# Mutating a minibinder against an archaeal HEPN domain-containing protein

Target, a HEPN domain-containing protein from Archaea: MSNLEEATRWLKQGERDLGAAMVLMDKEFYESACFHAQQASEKALKSLLFMKGQRTIITHSTRELFREVKKVIPEFKDLGRASMELDKHYIPPRYPDAFPSGSPFEYYTKEDADKCIKYAESILAEVRNFLAK

Starting minibinder: MRRRRSSEEERELREDAREILKGSTKIMIKALERKRPEVTREDVARVVRGIAGIMYDAFPNLLDPEERRRFFEELAEELIEEFWKEVERRER

Predicted structure:
């Protein structure tokens, strides 16, 4: 499988996660929407690293992945803030014990999910631009 | 096999982790304050330490494992004090 074929495969998986985030938001699963928006972005950024021949990628941080992408694609759009905010919203839903009562979904809002989806859309759009070339 | 990070790259990763832990904690504390009239110091401690534990696993390239554990433990204790002072001030 070529680097481009592997990268395309990873971007497709990221696009499915973005679609899932949108459905989850529509169904008011805002915490899960934030989680899947980060997953979409993680996979999309990894796709560019695979395109550039980086086969071993060991991180779940979109911020770290963005920094790695900028090293190999300096002209990549400055989406550093988007990557940072996705990580900020991704982590709290994974720790139910941080919520003294109820569960994570009770503390997340439509606004949180909307921001995460918009940040992920920005990242995926820019990744598509580089893979289409 | 993989390119090793420079001292500056490691510093940047630590700064990112600090900002993410602070930002995630702020999100959680604000959410707790909306749902509960009183947030205790133990609530703050639980939030900060919980998020730090998740971040330890989420950032496997930040320092070696022992240094990473110490980094997050020390950062968590700093942030517990910082956020508790802020919560205390708002409740006066």
């Amino acid at each position: 499988m070529s680097n481009l074929e592997e990268a395309t495969r990873w971007l497709k998986q990221g696009e499915r996660d973005l679609g899932a985030a949108m459905v989850l938001m529509d169904k008011e699963f805002y915490e899960s929407a934030c989680f899947h928006a980060q997953q979409a972005s993680e996979k999309a950024l990894k796709s560019l690293l695979f395109m550039k021949g980086q086969r071993t990628i060991i991180t779940h941080s979109t911020r770290e992945l963005f920094r790695e992408v900028k090293k190999v694609i300096p002209e990549f759009k400055d989406l550093g803030r988007a990557s940072m905010e996705l990580d900020k919203h991704y982590i709290p839903p994974r720790y139910p014990d941080a919520f003294p009562s109820g569960s994570p979904f009770e503390y997340y809002t439509k606004e949180d999910a909307d921001k995460c989806i918009k940040y992920a859309e920005s990242i995926l759009a820019e990744v598509r631009n580089f893979l289409a070339k | 096999m993989r390119r090793r990070r420079s001292s500056e790259e490691e510093r940047e990763l630590r700064e990112d982790a600090r900002e993410i832990l602070k930002g995630s904690t702020k999100i959680m504390i604000k959410a707790l304050e909306r749902k509960r009239p009183e947030v205790t110091r133990e609530d703050v401690a639980r939030v900060v330490r919980g998020i730090a534990g998740i971040m330890y696993d989420a950032f496997p390239n930040l320092l070696d494992p022992e240094e990473r554990r110490r980094f997050f433990e020390e950062l968590a204790e700093e942030l517990i004090e910082e956020f508790w002072k802020e919560v205390e001030r708002r409740e006066r």

All structures and binding effects here are computed predictions, not experimental findings.

## R3K/V47M/A58E/F59S

R3K/V47M/A58E/F59S is computed to be strongly unfavorable. No reliable complex emerges, so causes can only be inferred. F59S removes the ring resting on target S61, while A58E puts a larger, charged side chain beside the target's T59–S61 loop.

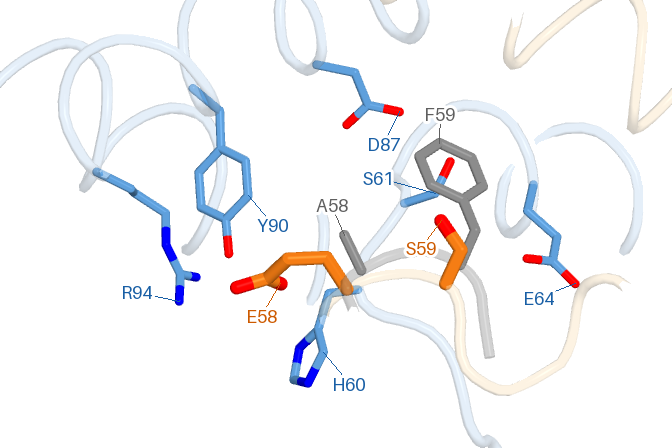
A58E/F59S on the parent's pose near target H60, S61 and E64, with old side chains gray, new ones orange and target residues blue. Only one of the repeated predictions is pictured each time, with dashes for its possible hydrogen bonds; the text goes by what most predictions agree on, which may be fewer bonds.

## I54V

I54V is predicted to leave binding about unchanged and is not kept. Valine, on binder helix 2, still meets target I91 and Y95 but loses R94, suggesting that this last contact is dispensable.

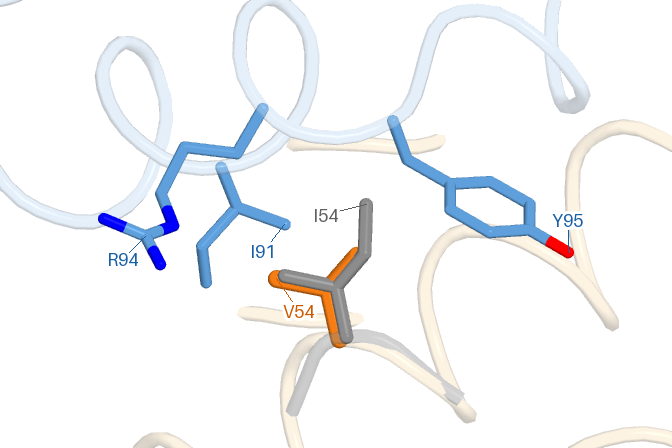
I54V beside target I91, R94 and Y95.

## L13Y/D16Y/L32F/P60V

The calculation heavily disfavors L13Y/D16Y/L32F/P60V and cannot place the binder with confidence. In the parent, D16 on helix 1 forms salt bridges with target R63 and R67. Losing that charge is a plausible cause, though it is not tested alone.

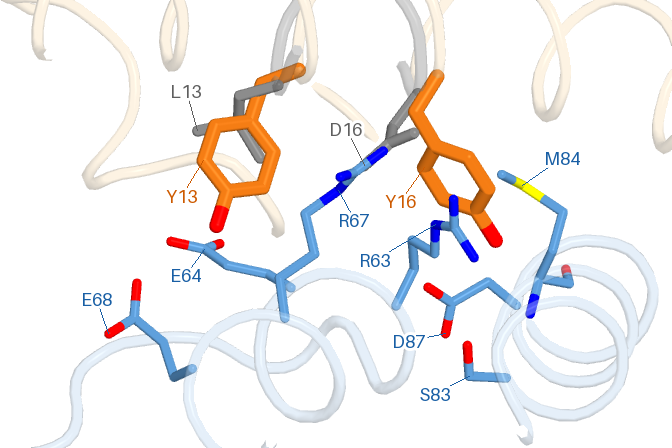
D16Y/L13Y on the parent's pose near target R63, E64 and R67.

## R3E/L13E/D43Y/F59L

R3E/L13E/D43Y/F59L is predicted to diminish binding. Binder position 3 loses its salt bridge to target E68, position 13 its packing against target E64, and L59 only grazes target S61. The binder's new Y43 hydrogen bonds to target S101, apparently too little to compensate.

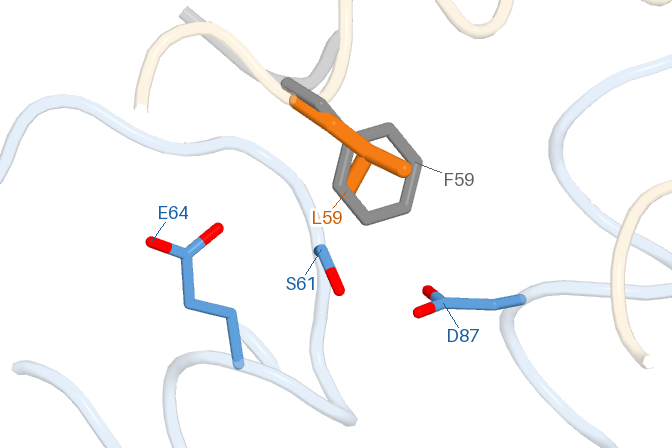
F59L beside target S61, E64 and D87.

## E19R

E19R alone is computed to be very unfavorable, leaving no dependable binding mode. The parent's glutamate, on helix 1, lies against target M84 and pairs with target K88. Arginine probably turns that attraction into repulsion.

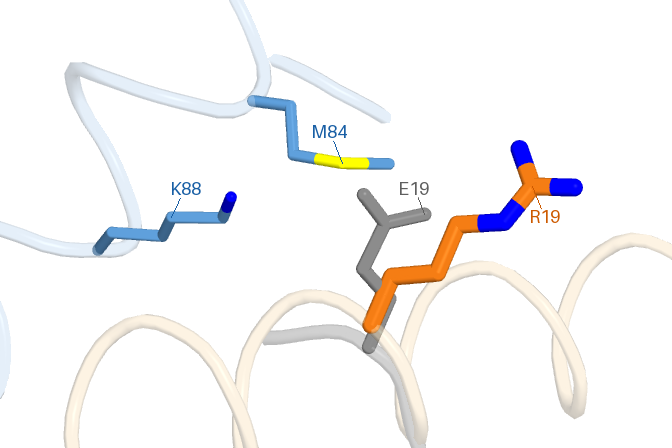
E19R beside target M84 and K88.

## M28Q

M28Q is roughly neutral in the calculation, so the parent stays. Methionine on helix 1 touches target P92, A98 and F99, whereas glutamine keeps only F99. New packing elsewhere, including binder S24 against target K88, may offset the loss.

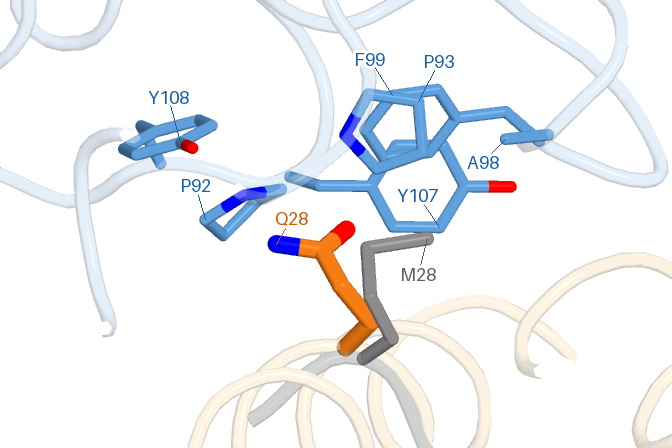
M28Q beside target P92, A98 and F99.

## M28R

M28R is predicted to boost binding and becomes the parent. Arginine gives up target P92 and A98, keeps F99 and reaches Y108. Its long chain and flat guanidinium group suit aromatic neighbors, which may explain its advantage over glutamine, although contacts also shift elsewhere along helix 1.

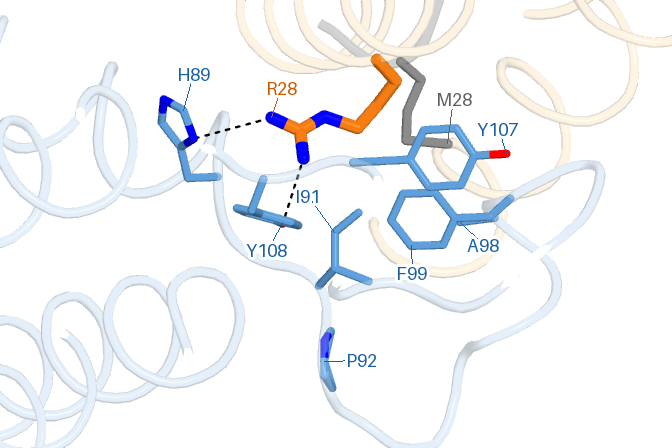
M28R beside target P92, F99 and Y108.

## G23T/K35N/R46F/A58N

Against the new parent, G23T/K35N/R46F/A58N is strongly disfavored, and its placement is uncertain. K35N shortens a side chain lying on target E106 and Y107, and R46F removes a hydrogen bond donor to the target's F99 backbone. G23T and A58N may also crowd the interface.

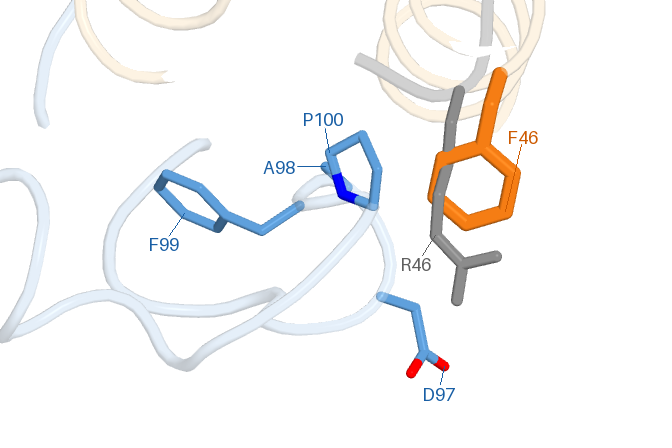
R46F beside target A98, F99 and P100.

## R46L

R46L makes little computed difference and is not adopted. Leucine on helix 2 loses the hydrogen bond to the target's F99 backbone but still covers F99 and P100 and adds A98. Nonpolar packing seems able to replace that bond.

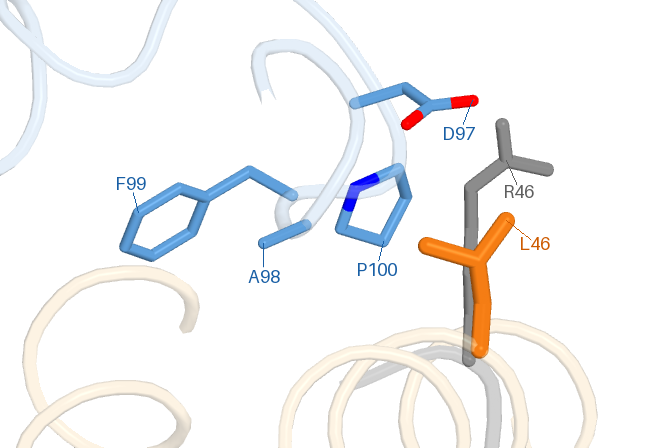
R46L beside target A98, F99 and P100.

## I20L/R36E/D43E/I54Q

Predicted binding falls sharply with I20L/R36E/D43E/I54Q. The parent's I54 nestles among target Y90, I91, P92 and Y95, while polar glutamine only skims this region. Binder L20 and E43 preserve their packing, and E36 gains a hydrogen bond to target S101. I54Q is therefore a suspect, but other contacts vanish too, including the salt bridge from binder R5 to target E68.

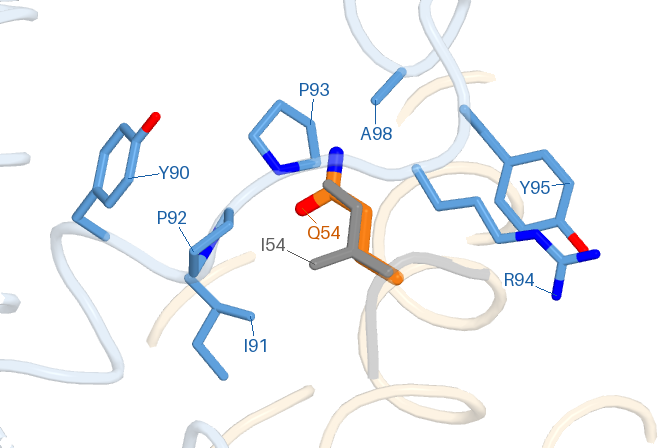
I54Q beside target Y90, I91, P92 and Y95.

## E12R/I20K/R28Y/K35R

E12R/I20K/R28Y/K35R is computed to be highly unfavorable, with no trustworthy complex. E12R sets a positive charge against its former salt bridge partner, target R67. I20K brings another near target K88, and R28Y replaces the arginine favored earlier. Any of these could contribute.

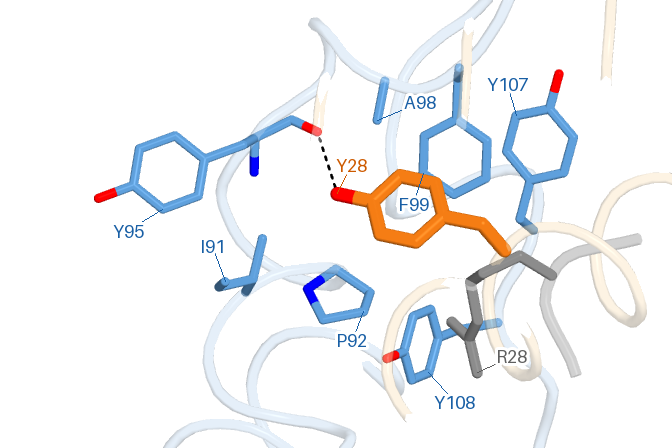
R28Y beside target F99, Y107 and Y108.

## E9T/E12L/A31V/P60R

The calculation strongly disfavors E9T/E12L/A31V/P60R and leaves the binding mode unresolved. Binder E9 and E12 pair with target K71 and R67, which neutral replacements cannot do. Valine may also fit poorly where binder A31 meets target Y107.

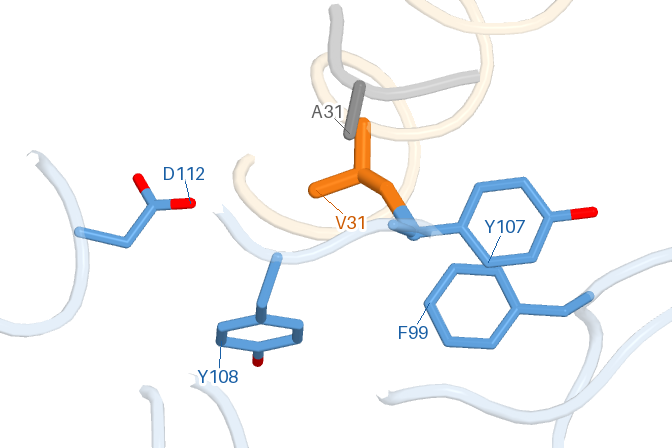
A31V beside target F99, Y107 and Y108.

## G23R

G23R is predicted to diminish binding greatly, and no convincing complex results. The parent's glycine, on helix 1, just brushes target K88. Arginine probably adds both crowding and repulsion beside that lysine.

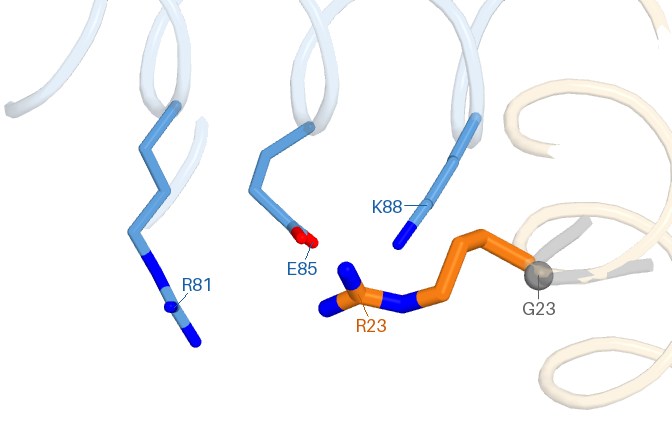
G23R on the parent's pose near target R81, E85 and K88.

## E19F/L32V/I54V/F59W

E19F/L32V/I54V/F59W is heavily disfavored by the calculation, which finds no reliable fit. I54V was tolerated in the starting design, so suspicion leans toward the others. E19F and F59W add bulk at target M84 and S61, while L32V shortens the side chain contacting target P100 and Y107.

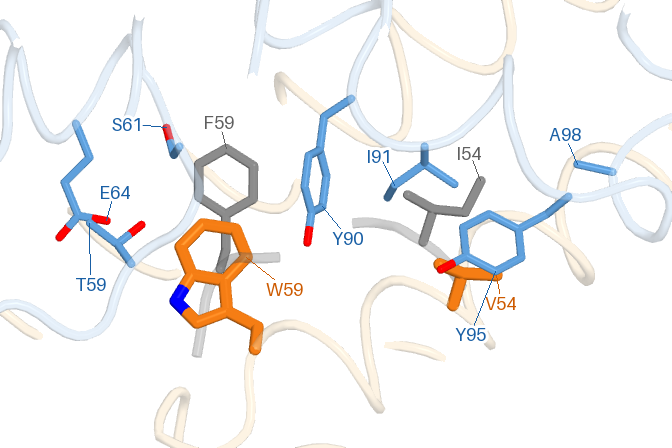
I54V/F59W beside target S61, I91 and Y95.

## D16P/V47S/I51V/I54K

D16P/V47S/I51V/I54K is computed to be severely unfavorable, without a credible bound structure. Proline removes the charge that pairs with target R63 and R67 and may distort helix 1. On helix 2, V47S and I54K put polar groups where hydrophobic ones met target P100 and I91.

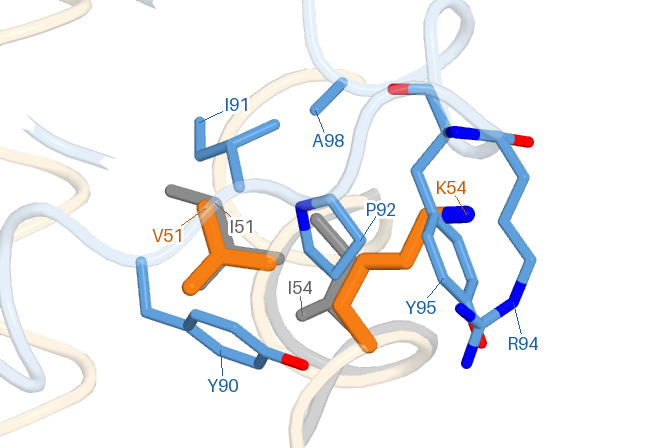
I54K/I51V on the parent's pose near target I91, Y95 and A98.

## R5Y/E12S/R28E/G50S

A large loss of binding is predicted for R5Y/E12S/R28E/G50S, whose position on the target is uncertain. R5Y forfeits salt bridges to target E64 and E68, E12S forfeits pairing with target R67, and R28E reverses the charge beside target F99 and Y108. Their effects cannot be separated here.

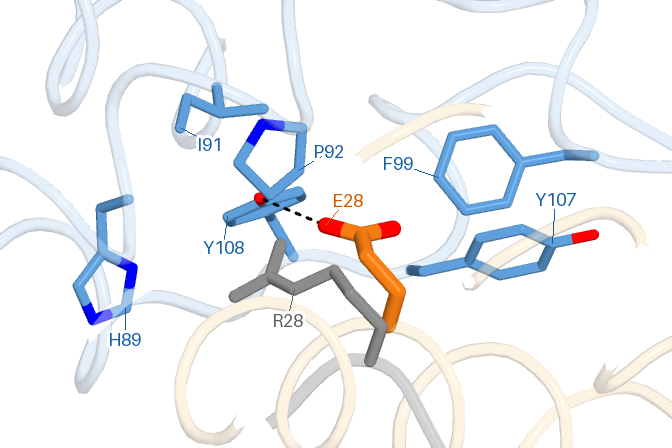
R28E beside target F99, Y107 and Y108.

## R5Y/R36N/R46Q/F59Y

R5Y/R36N/R46Q/F59Y is favored by the calculation and is carried forward. Binder Y59 keeps its ring against target S61 and adds a hydrogen bond to it. Binder Q46 preserves arginine's packing and its bond to the target's F99 backbone. In the binder's loops, Y5 trades salt bridges for a hydrogen bond to target E64, and N36 makes no lasting contact. The added hydroxyl at 59 is a plausible contributor, but no variant isolates it.

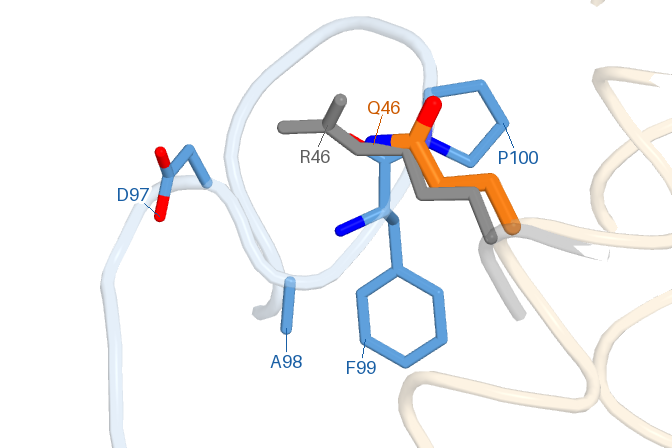
R46Q beside target A98, F99 and P100.

## R5Y/M28R/R36N/R46Q/F59Y

The best design combines these mutations and is computed to be far more favorable than the start, with a confidently predicted interface.

Final sequence: MRRRYSSEEERELREDAREILKGSTKIRIKALERKNPEVTREDVAQVVRGIAGIMYDAYPNLLDPEERRRFFEELAEELIEEFWKEVERRER

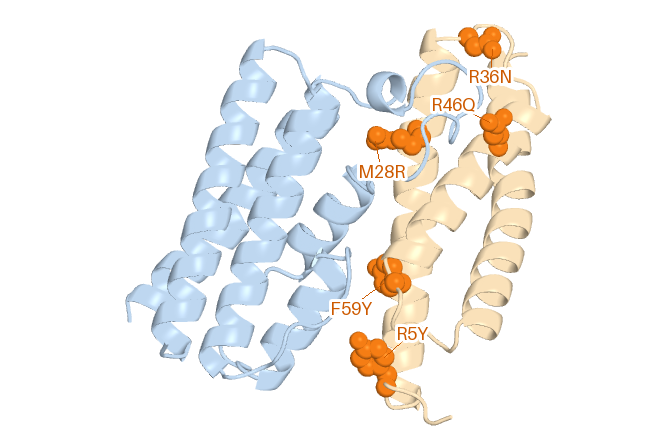
The final complex, with the target pale blue, the binder pale orange and side chains that differ from the start as orange spheres.

## What this target wants from a binder

Along binder helix 1, the predictions favor acidic residues at 9, 12, 16 and 19, facing target K71, R67, R63 and K88. They also favor glycine over larger residues at 23, and arginine at 28. In the final model, that arginine lies against target F99 and Y108, hydrogen bonds to the Y107 backbone and pairs with D112.

On helix 2, the models prefer a hydrophobic side chain at 54 against target I91. Binder position 46 accepts arginine, leucine or glutamine over target F99 and P100. At binder position 59, the favored designs place phenylalanine or tyrosine against target S61.

The clearest mutations to avoid put arginine at binder position 19 or 23, near target K88. Removing the acids at 12 and 16 or making 54 polar also looks unfavorable, although that evidence comes only from combined mutations.